User: The target is Response regulator, from Arcobacteraceae.
Target sequence: MKVLIVDDESLALARLKRVLNDNNIFDVAEFSDPLEAIKEISKTKFDAAFLDISMPNFSGLELAELILNIEPKTFIVFQTAYEEYALDAFKKGGMGYLLKPVEDIELKKTLQKISLYKEEKVNSSKKF
Starting binder: SKLTEEEKEERRKDDREALAKLKAAMKELNEGNPGGMSEEKKQRLKKLVAKAIKALEEQLEALN

Predicted complex (target, then binder):
Amino acid sequence: MKVLIVDDESLALARLKRVLNDNNIFDVAEFSDPLEAIKEISKTKFDAAFLDISMPNFSGLELAELILNIEPKTFIVFQTAYEEYALDAFKKGGMGYLLKPVEDIELKKTLQKISLYKEEKVNSSKKF
Amino acid sequence: SKLTEEEKEERRKDDREALAKLKAAMKELNEGNPGGMSEEKKQRLKKLVAKAIKALEEQLEALN
Repeated sequence: MKVLIVDDESLALARLKRVLNDNNIFDVAEFSDPLEAIKEISKTKFDAAFLDISMPNFSGLELAELILNIEPKTFIVFQTAYEEYALDAFKKGGMGYLLKPVEDIELKKTLQKISLYKEEKVNSSKKF
Repeated sequence: SKLTEEEKEERRKDDREALAKLKAAMKELNEGNPGGMSEEKKQRLKKLVAKAIKALEEQLEALN
């Protein structure tokens, strides 16, 4: 599973990467600058993207719209310190939502959703 | 500067490649309706692509 993580705070990136690694997710591309992430999504396909909502220049909501235009099958997870973004996250194609600081139990639930989503995409692409 | 000229040239190449892809995406959006998206979603996506193009052009200029 190839995962993108984008957060302008380096400590938040390090924490999320560590919790992902603790859950056997090692193929992680991390960016603190959403513009660098945009360059990467133009050349690399990701199974899931964990996006901080409140970033300067490009919000996580804007980044999700660009990602889904290039790869509609990417599972989008938004992260924020603020609960009030939940409705906007779903309107912009979010399939998961995490409050910061990201906790192990909530990440595990999200990873289960990603696995189910990937399974559904594989089954729906088979013709019978 | 903290960057070597070799590192600057690598970043310039990367920025130019991404810029070309975003400009091609903008051209497709202007010429049609790829994926059959709503007009509202199409206009929003065009604004986001234009914003990314502008940001990359500014970044490329700063590497001079």
All of this is computed: the verdicts come from a structure-prediction model's score of the interface, and nothing has been measured at the bench. Trial 1 swaps leucine 22 to phenylalanine, alanine 25 to arginine and leucine 45 to methionine. What happens?

Advisor: On the binder's first helix, Leu22 only grazes the target's Ile38, and Ala25 has no steady contact. On the second helix, Leu45 rests on target Asn69. The trio is a better predicted binder, so all three swaps are carried forward. Phe22 now lies against Ile38 and Ser42, Arg25 hydrogen-bonds to Asn69, and Met45 touches Glu65 as well as Asn69. A likely reason is that the larger side chains cover more of the target, though the swaps can't be credited separately.

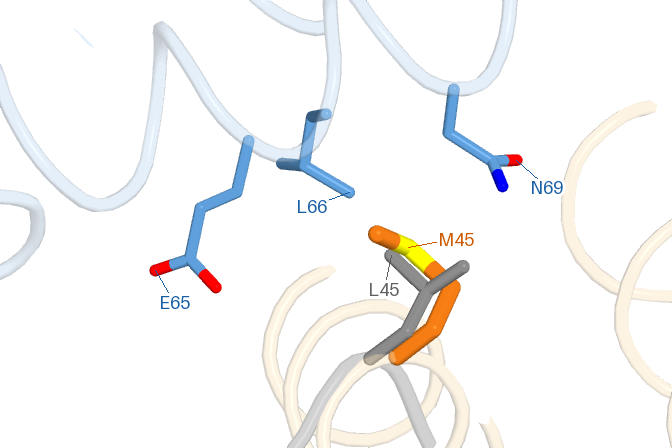
Binder leucine 45 (gray) swapped to methionine (orange), with target Glu65, Leu66 and Asn69 in blue. Each close-up shows one of several predicted models, with close polar atoms joined by dashes; some don't hold up in repeat predictions, and the text doesn't count them.

User: Trial 2 swaps phenylalanine 22 to glutamine, leucine 48 to threonine and leucine 56 to glutamate. How does it fare?

Advisor: Phe22 sits on target Ile38 and Ser42. On helix 2, Leu48 covers Glu62, Glu65 and Leu66, while Leu56 covers Leu35 and Lys39. With the swaps, this is a far poorer predicted binder, and the working design stays put. The model no longer settles on a placement, so there are no new contacts to read. Probably too much greasy surface is traded for polar or charged groups at once.

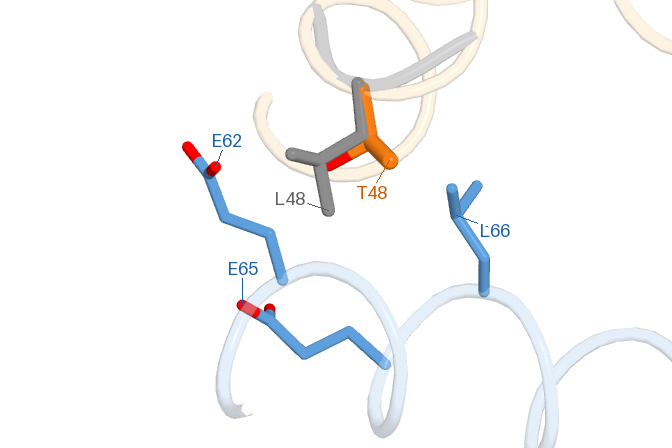
Binder leucine 48 swapped to threonine, laid onto the earlier pose, with target Glu62, Glu65 and Leu66.

User: In trial 3, aspartate 14 goes to tryptophan, phenylalanine 22 to glutamine and methionine 45 to tyrosine. Does that help?

Advisor: Asp14, on helix 1, forms a salt bridge with target Lys43; Phe22 and Met45 hold the contacts they gained in trial 1. The result is a far poorer predicted binder, and the swaps are dropped. The binder shifts on the target. Trp14 rests on Lys39, Gln22 hydrogen-bonds to Ser42, Tyr45 keeps only Asn69, and the unchanged Arg44 loses its packing against Glu65. One plausible factor is that tryptophan has no charge with which to pair with Lys43.

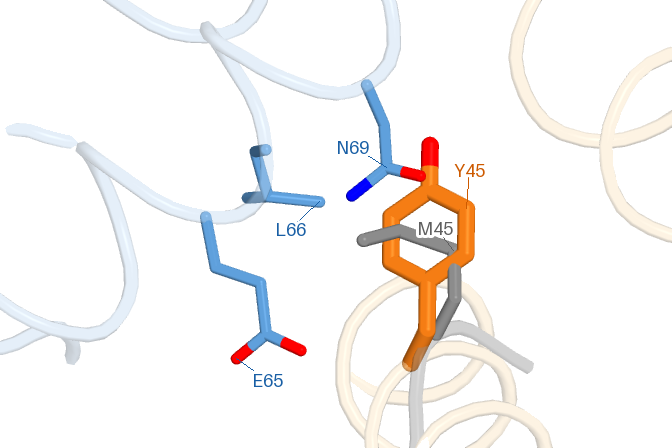
Binder methionine 45 swapped to tyrosine, with target Glu65, Leu66 and Asn69.

User: Trial 4 swaps aspartate 14 to arginine, aspartate 15 to tyrosine, methionine 37 to tyrosine and alanine 52 to tryptophan. What then?

Advisor: Asp14 pairs with target Lys43 and Asp15 with Lys39, although Asp15 also sits near the like-charged Glu36. Met37, in the loop between the helices, brushes Asn69, and Ala52, on helix 2, brushes Ile38 and Phe58. The foursome is a far poorer predicted binder and is set aside, with no reliable placement to describe. Arginine at 14 would put positive charge near target lysines, which probably hurts.

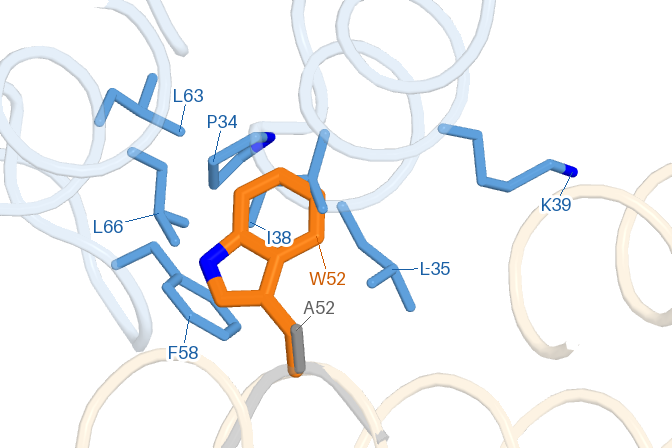
Binder alanine 52 swapped to tryptophan, laid onto the earlier pose, with target Pro34, Leu35, Ile38, Lys39, Phe58, Leu63 and Leu66.

User: Trial 5 is all on helix 2: arginine 44 to tyrosine, methionine 45 to threonine, leucine 48 to arginine and alanine 55 to valine. Better or poorer?

Advisor: Arg44 pairs with target Glu65 but lies near the like-charged Lys92. Met45 touches Glu65 and Asn69, Leu48 covers Glu62, Glu65 and Leu66, and Ala55 fits against Leu35 and Phe58. Together the swaps make a far poorer predicted binder; the working design is unchanged. Again the model finds no dependable pose. Arginine at 48 may suit the acids there, but it gives up a greasy partner for Leu66.

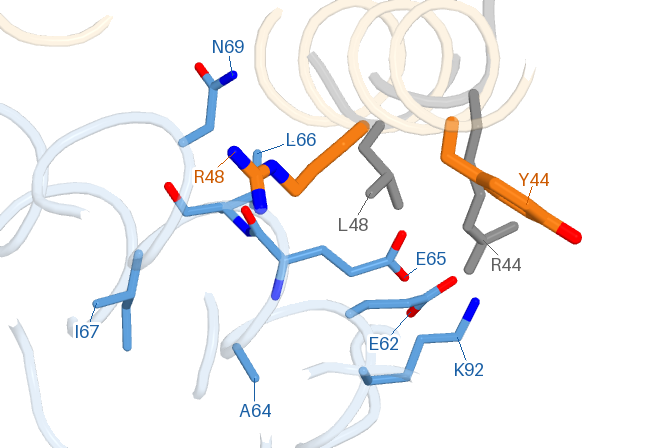
Binder arginine 44 swapped to tyrosine and leucine 48 to arginine, laid onto the earlier pose, with target Glu62, Ala64, Glu65, Leu66, Ile67, Asn69 and Lys92.

User: In trial 6, aspartate 15 becomes glutamine, arginine 44 tyrosine and alanine 55 leucine. What do the predictions say?

Advisor: Before the swaps, Asp15 has its salt bridge to target Lys39, Arg44 its salt bridge to Glu65, and Ala55 its contacts with Leu35 and Phe58. The variant is a far poorer predicted binder and isn't kept. Gln15 still hydrogen-bonds to Lys39, and Tyr44 still leans on Glu65, but Leu55 loses Phe58. Nearby, Leu56 comes off Leu35 and Gln59 loses its hydrogen bond to Glu36. The bulkier Leu55 may be crowding its neighbours.

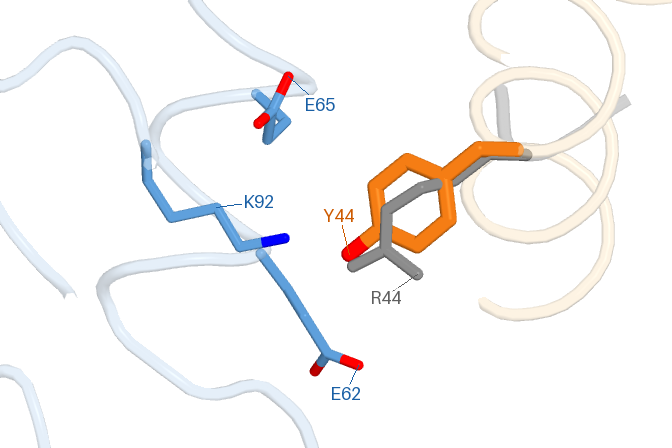
Binder arginine 44 swapped to tyrosine, with target Glu62, Glu65 and Lys92.

User: Trial 7 swaps serine 1 to methionine, lysine 21 to valine and glutamine 59 to lysine. Any gain?

Advisor: Ser1 touches nothing steadily. Lys21, on helix 1, rests on target Ser42, and Gln59, near the end of helix 2, lies on Leu35 and hydrogen-bonds to Glu36. This is a far poorer predicted binder, so the working design stands. Yet Lys59 forms salt bridges with Asp33 and Glu36, and Val21 stays on Ser42; the only contact lost is Phe22's with Ser42. The contacts don't explain so large a drop.

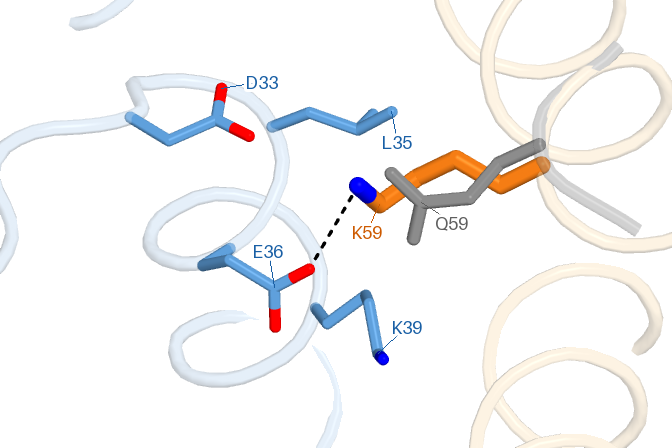
Binder glutamine 59 swapped to lysine, with target Asp33, Leu35, Glu36 and Lys39.

User: Trial 8 swaps arginine 25 to histidine, valine 49 to glutamate and alanine 52 to glutamate. And this one?

Advisor: Arg25 hydrogen-bonds to target Asn69. Val49 skims Leu66, and Ala52 skims Ile38 and Phe58. The set is a far poorer predicted binder and goes no further, with no trustworthy pose to inspect. The likeliest trouble is the two new negative charges facing greasy target side chains.

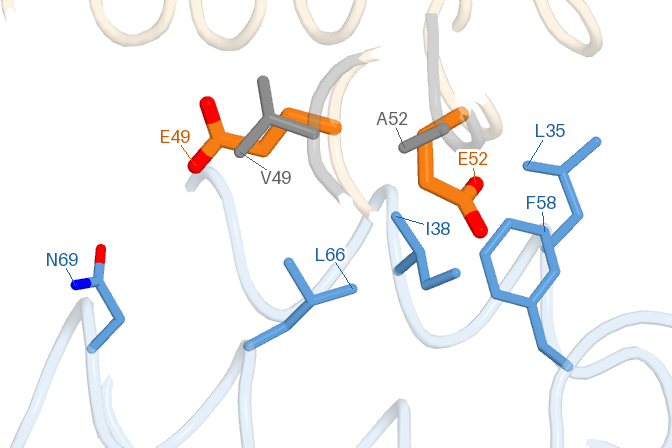
Binder valine 49 and alanine 52 both swapped to glutamate, laid onto the earlier pose, with target Leu35, Ile38, Phe58, Leu66 and Asn69.

User: Trial 9 swaps methionine 45 to tyrosine, leucine 48 to phenylalanine and valine 49 to alanine. Does the extra aromatic surface pay?

Advisor: Met45 lies on target Glu65 and Asn69, Leu48 on Glu62, Glu65 and Leu66, and Val49 lightly on Leu66. The swaps give a poorer predicted binder, though not drastically so, and they are not adopted. Tyr45 trades Glu65 for Leu66, Phe48 keeps all of leucine's partners, and Ala52 even settles on Ile38. Nothing in these contacts accounts for the loss.

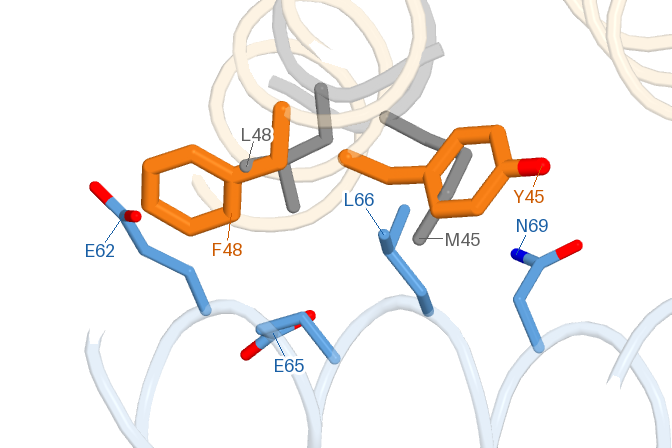
Binder methionine 45 swapped to tyrosine and leucine 48 to phenylalanine, with target Glu62, Glu65, Leu66 and Asn69.

User: In trial 10, lysine 21 goes to valine, leucine 48 to methionine, valine 49 to phenylalanine and leucine 56 to methionine. What changes?

Advisor: Lys21 rests on target Ser42, Leu48 on Glu62, Glu65 and Leu66, and Leu56 on Leu35 and Lys39, while Val49 barely reaches Leu66. It is a poorer predicted binder, and the working design remains as it was. Val21 and Met48 keep their partners, and Phe49 gains Leu66 and Asn69. Met56, however, loses Leu35, and Gln59 exchanges its hydrogen bond to Glu36 for one to Lys39. Gains and losses are mixed, so the cause is unclear.

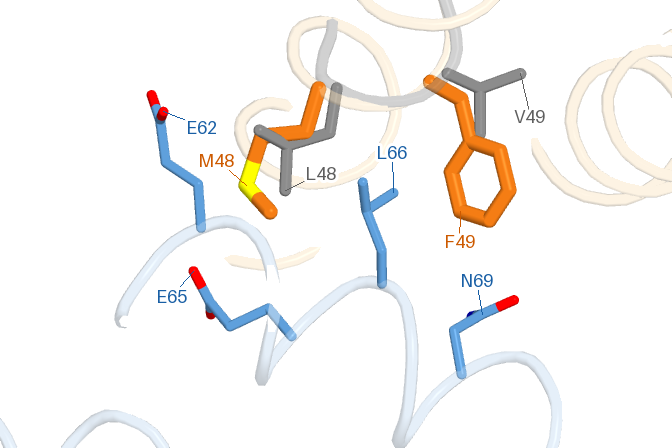
Binder leucine 48 swapped to methionine and valine 49 to phenylalanine, with target Glu62, Glu65, Leu66 and Asn69.

User: Trial 11 swaps phenylalanine 22 to aspartate, methionine 45 to glutamate, leucine 48 to tyrosine and alanine 55 to histidine. Where does that lead?

Advisor: Phe22 covers target Ile38 and Ser42, Met45 covers Glu65 and Asn69, Leu48 covers Glu62, Glu65 and Leu66, and Ala55 sits on Leu35 and Phe58. The variant is a far poorer predicted binder and is discarded, its pose unresolved. Glutamate at 45 would place negative charge near Glu65, a probable source of repulsion.

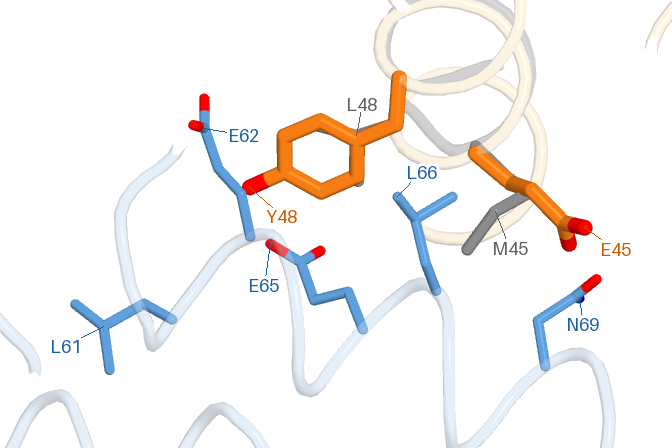
Binder methionine 45 swapped to glutamate and leucine 48 to tyrosine, laid onto the earlier pose, with target Leu61, Glu62, Glu65, Leu66 and Asn69.

User: Trial 12 swaps lysine 2 to proline, arginine 44 to glutamine and alanine 52 to isoleucine. How does it do?

Advisor: Lys2 has no steady contact. Arg44 pairs with target Glu65 while sitting close to Lys92, and Ala52 only skims Ile38 and Phe58. This is a better predicted binder, and all three swaps join the working design. Gln44 hardly meets Glu65, but Ile52 now sits firmly on Ile38 and Phe58. Phe22 also gains Leu66, and Leu48 gains Phe58. The larger, greasy isoleucine plausibly helps, though its share can't be isolated.

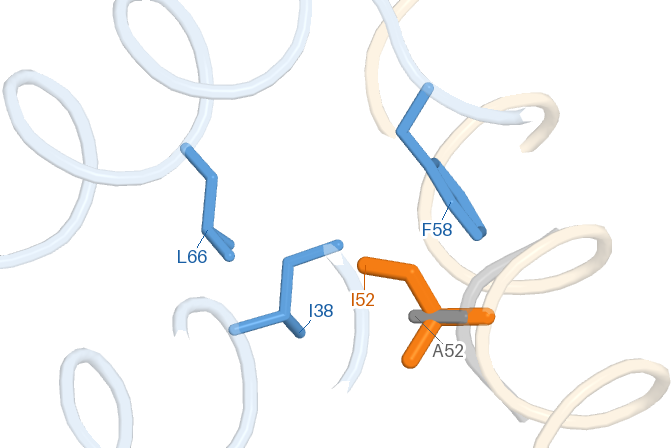
Binder alanine 52 swapped to isoleucine, with target Ile38, Phe58 and Leu66.

User: From there, trial 13 swaps methionine 45 to asparagine, leucine 48 to tyrosine and lysine 51 to phenylalanine. Result?

Advisor: Met45 now touches target Glu65, Leu66 and Asn69, and Leu48 touches Phe58, Glu62, Glu65 and Leu66. Lys51 does three jobs: a salt bridge with Glu62, a hydrogen bond to the backbone of Asn57, and packing on Phe58. With the swaps it is a far poorer predicted binder, so they are rejected. No pose holds up. Phenylalanine can't replace lysine's charge beside Glu62, which may be part of the cost.

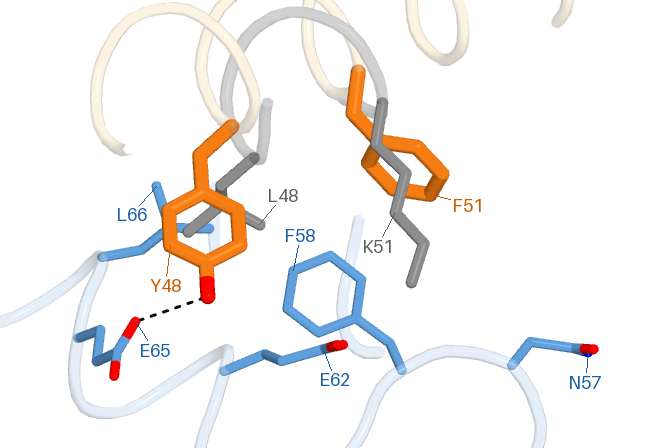
Binder leucine 48 swapped to tyrosine and lysine 51 to phenylalanine, with target Asn57, Phe58, Glu62, Glu65 and Leu66.

User: Trial 14 swaps phenylalanine 22 to arginine, lysine 41 to histidine and alanine 55 to valine. What is the verdict?

Advisor: Phe22 lies on target Ile38, Ser42 and Leu66, Lys41 touches nothing steadily, and Ala55 sits on Leu35 and Phe58. The trio is a far poorer predicted binder and isn't taken up; the model can't place it with confidence. A charged arginine is probably a bad match for Ile38 and Leu66.

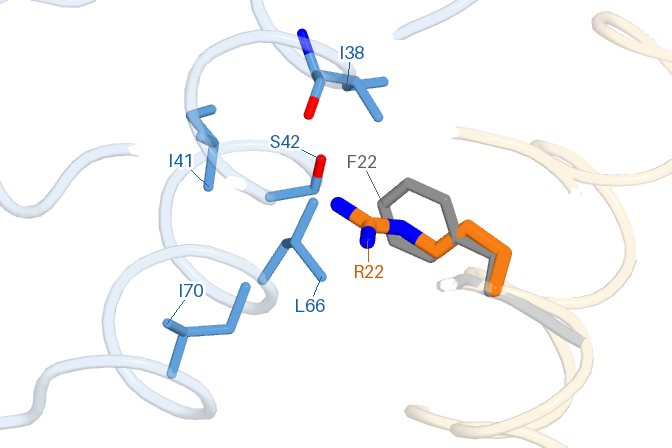
Binder phenylalanine 22 swapped to arginine, laid onto the earlier pose, with target Ile38, Ile41, Ser42, Leu66 and Ile70.

User: Trial 15 stays mostly greasy: phenylalanine 22 to leucine, alanine 55 to leucine, leucine 56 to isoleucine and glutamine 59 to valine. Does it hold up?

Advisor: Phe22 and Ala55 have the contacts just described, Leu56 covers target Leu35 and Lys39, and Gln59 hydrogen-bonds to Glu36. The combination is a far poorer predicted binder, leaving the working design in place and no clear pose to examine. Valine's side chain can't hydrogen-bond to Glu36, which may contribute.

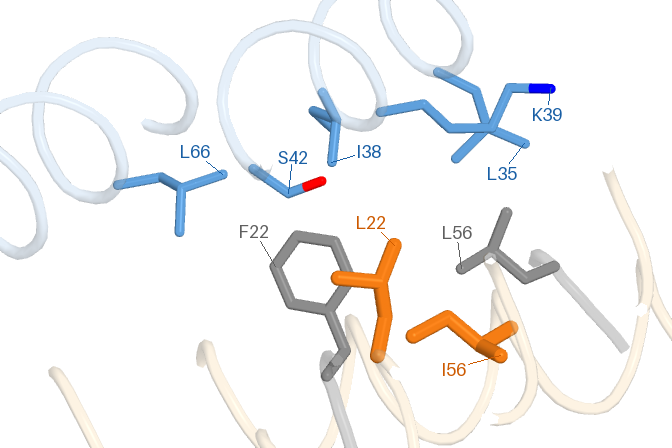
Binder phenylalanine 22 swapped to leucine and leucine 56 to isoleucine, laid onto the earlier pose, with target Leu35, Ile38, Lys39, Ser42 and Leu66.

User: Trial 16 swaps arginine 25 to lysine, glutamine 44 to glutamate, alanine 55 to leucine and leucine 56 to glutamine. What follows?

Advisor: Arg25 hydrogen-bonds to target Asn69, Gln44 hardly meets Glu65, Ala55 sits on Leu35 and Phe58, and Leu56 covers Leu35 and Lys39. The outcome is a far poorer predicted binder, and none of the swaps survives. The pose is again uncertain. Glutamate at 44 would sit near the like-charged Glu65, a likely handicap.

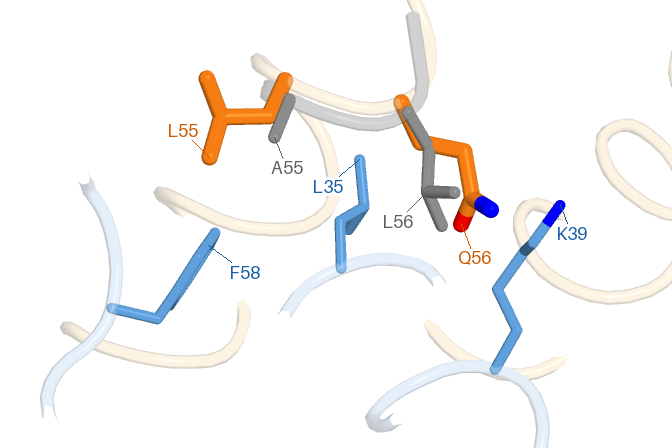
Binder alanine 55 swapped to leucine and leucine 56 to glutamine, laid onto the earlier pose, with target Leu35, Lys39 and Phe58.

User: Trial 17 swaps aspartate 14 to glutamate, lysine 21 to phenylalanine, leucine 29 to phenylalanine and methionine 37 to leucine. Does it improve matters?

Advisor: Asp14 pairs with target Lys39 and Lys43, Lys21 packs on Ser42 and hydrogen-bonds to its backbone, Leu29 has no steady contact, and Met37 grazes Asn69. The foursome is a better predicted binder, and its swaps are carried forward. Glu14 keeps Lys39 but loses Lys43; Phe21 reaches Ile70 as well as Ser42; Phe29 and Leu37 just touch Asn69. The backbone of Pro34 also hydrogen-bonds to Asn69, while Leu48 loses Glu65. The greasy contact with Ile70 is a plausible benefit.

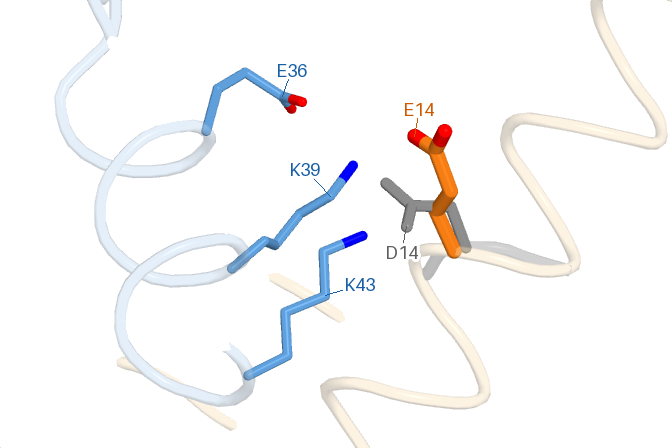
Binder aspartate 14 swapped to glutamate, with target Glu36, Lys39 and Lys43.

User: Which design comes out on top, and what does this target want from a binder?

Advisor: The design from trial 17 is the overall best, a far better predicted binder than the start.
Best design: SPLTEEEKEERRKEDREALAFFKARMKEFNEGNPGGLSEEKKQQMKKLVAKIIKALEEQLEALN

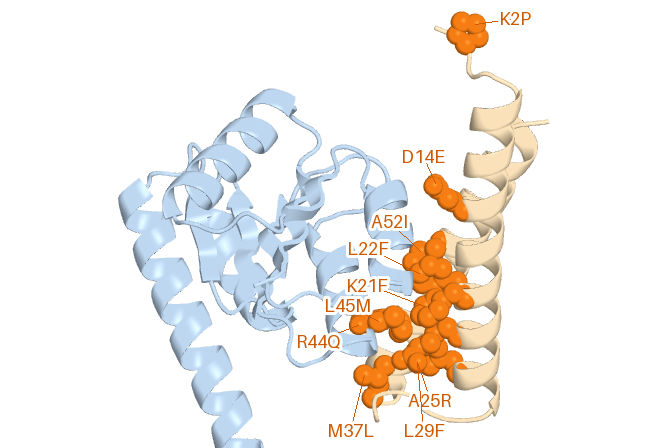
The whole complex, target pale blue and binder pale orange, with the side chains that differ from the start as orange spheres.

The predictions favor a greasy core edged with matched charges. On helix 1, Phe22 covers target Ile38, Ser42 and Leu66, and every variant replacing it does far worse, always alongside other swaps. Phe21 adds Ile70. On helix 2, keep Met45, Leu48 and Leu56: even greasy replacements at 48 and 56 appear only in poorer designs. Position 52 favors isoleucine; tryptophan and glutamate there both belong to failed sets. Position 55 favors small alanine, since valine, leucine and histidine all accompany large losses.

Around that core, acids at 14 and 15 suit target Lys39, Lys51 suits Glu62, Arg25 suits Asn69, and Gln59 suits Glu36. Position 44 tolerates losing its charge, as glutamine there is part of a better design. Avoid acids facing Glu65 or the greasy patch, and don't trust added contacts alone: Lys59 gains salt bridges in a far poorer design. Because every trial combines several swaps, these remain leanings, not proof for any single residue.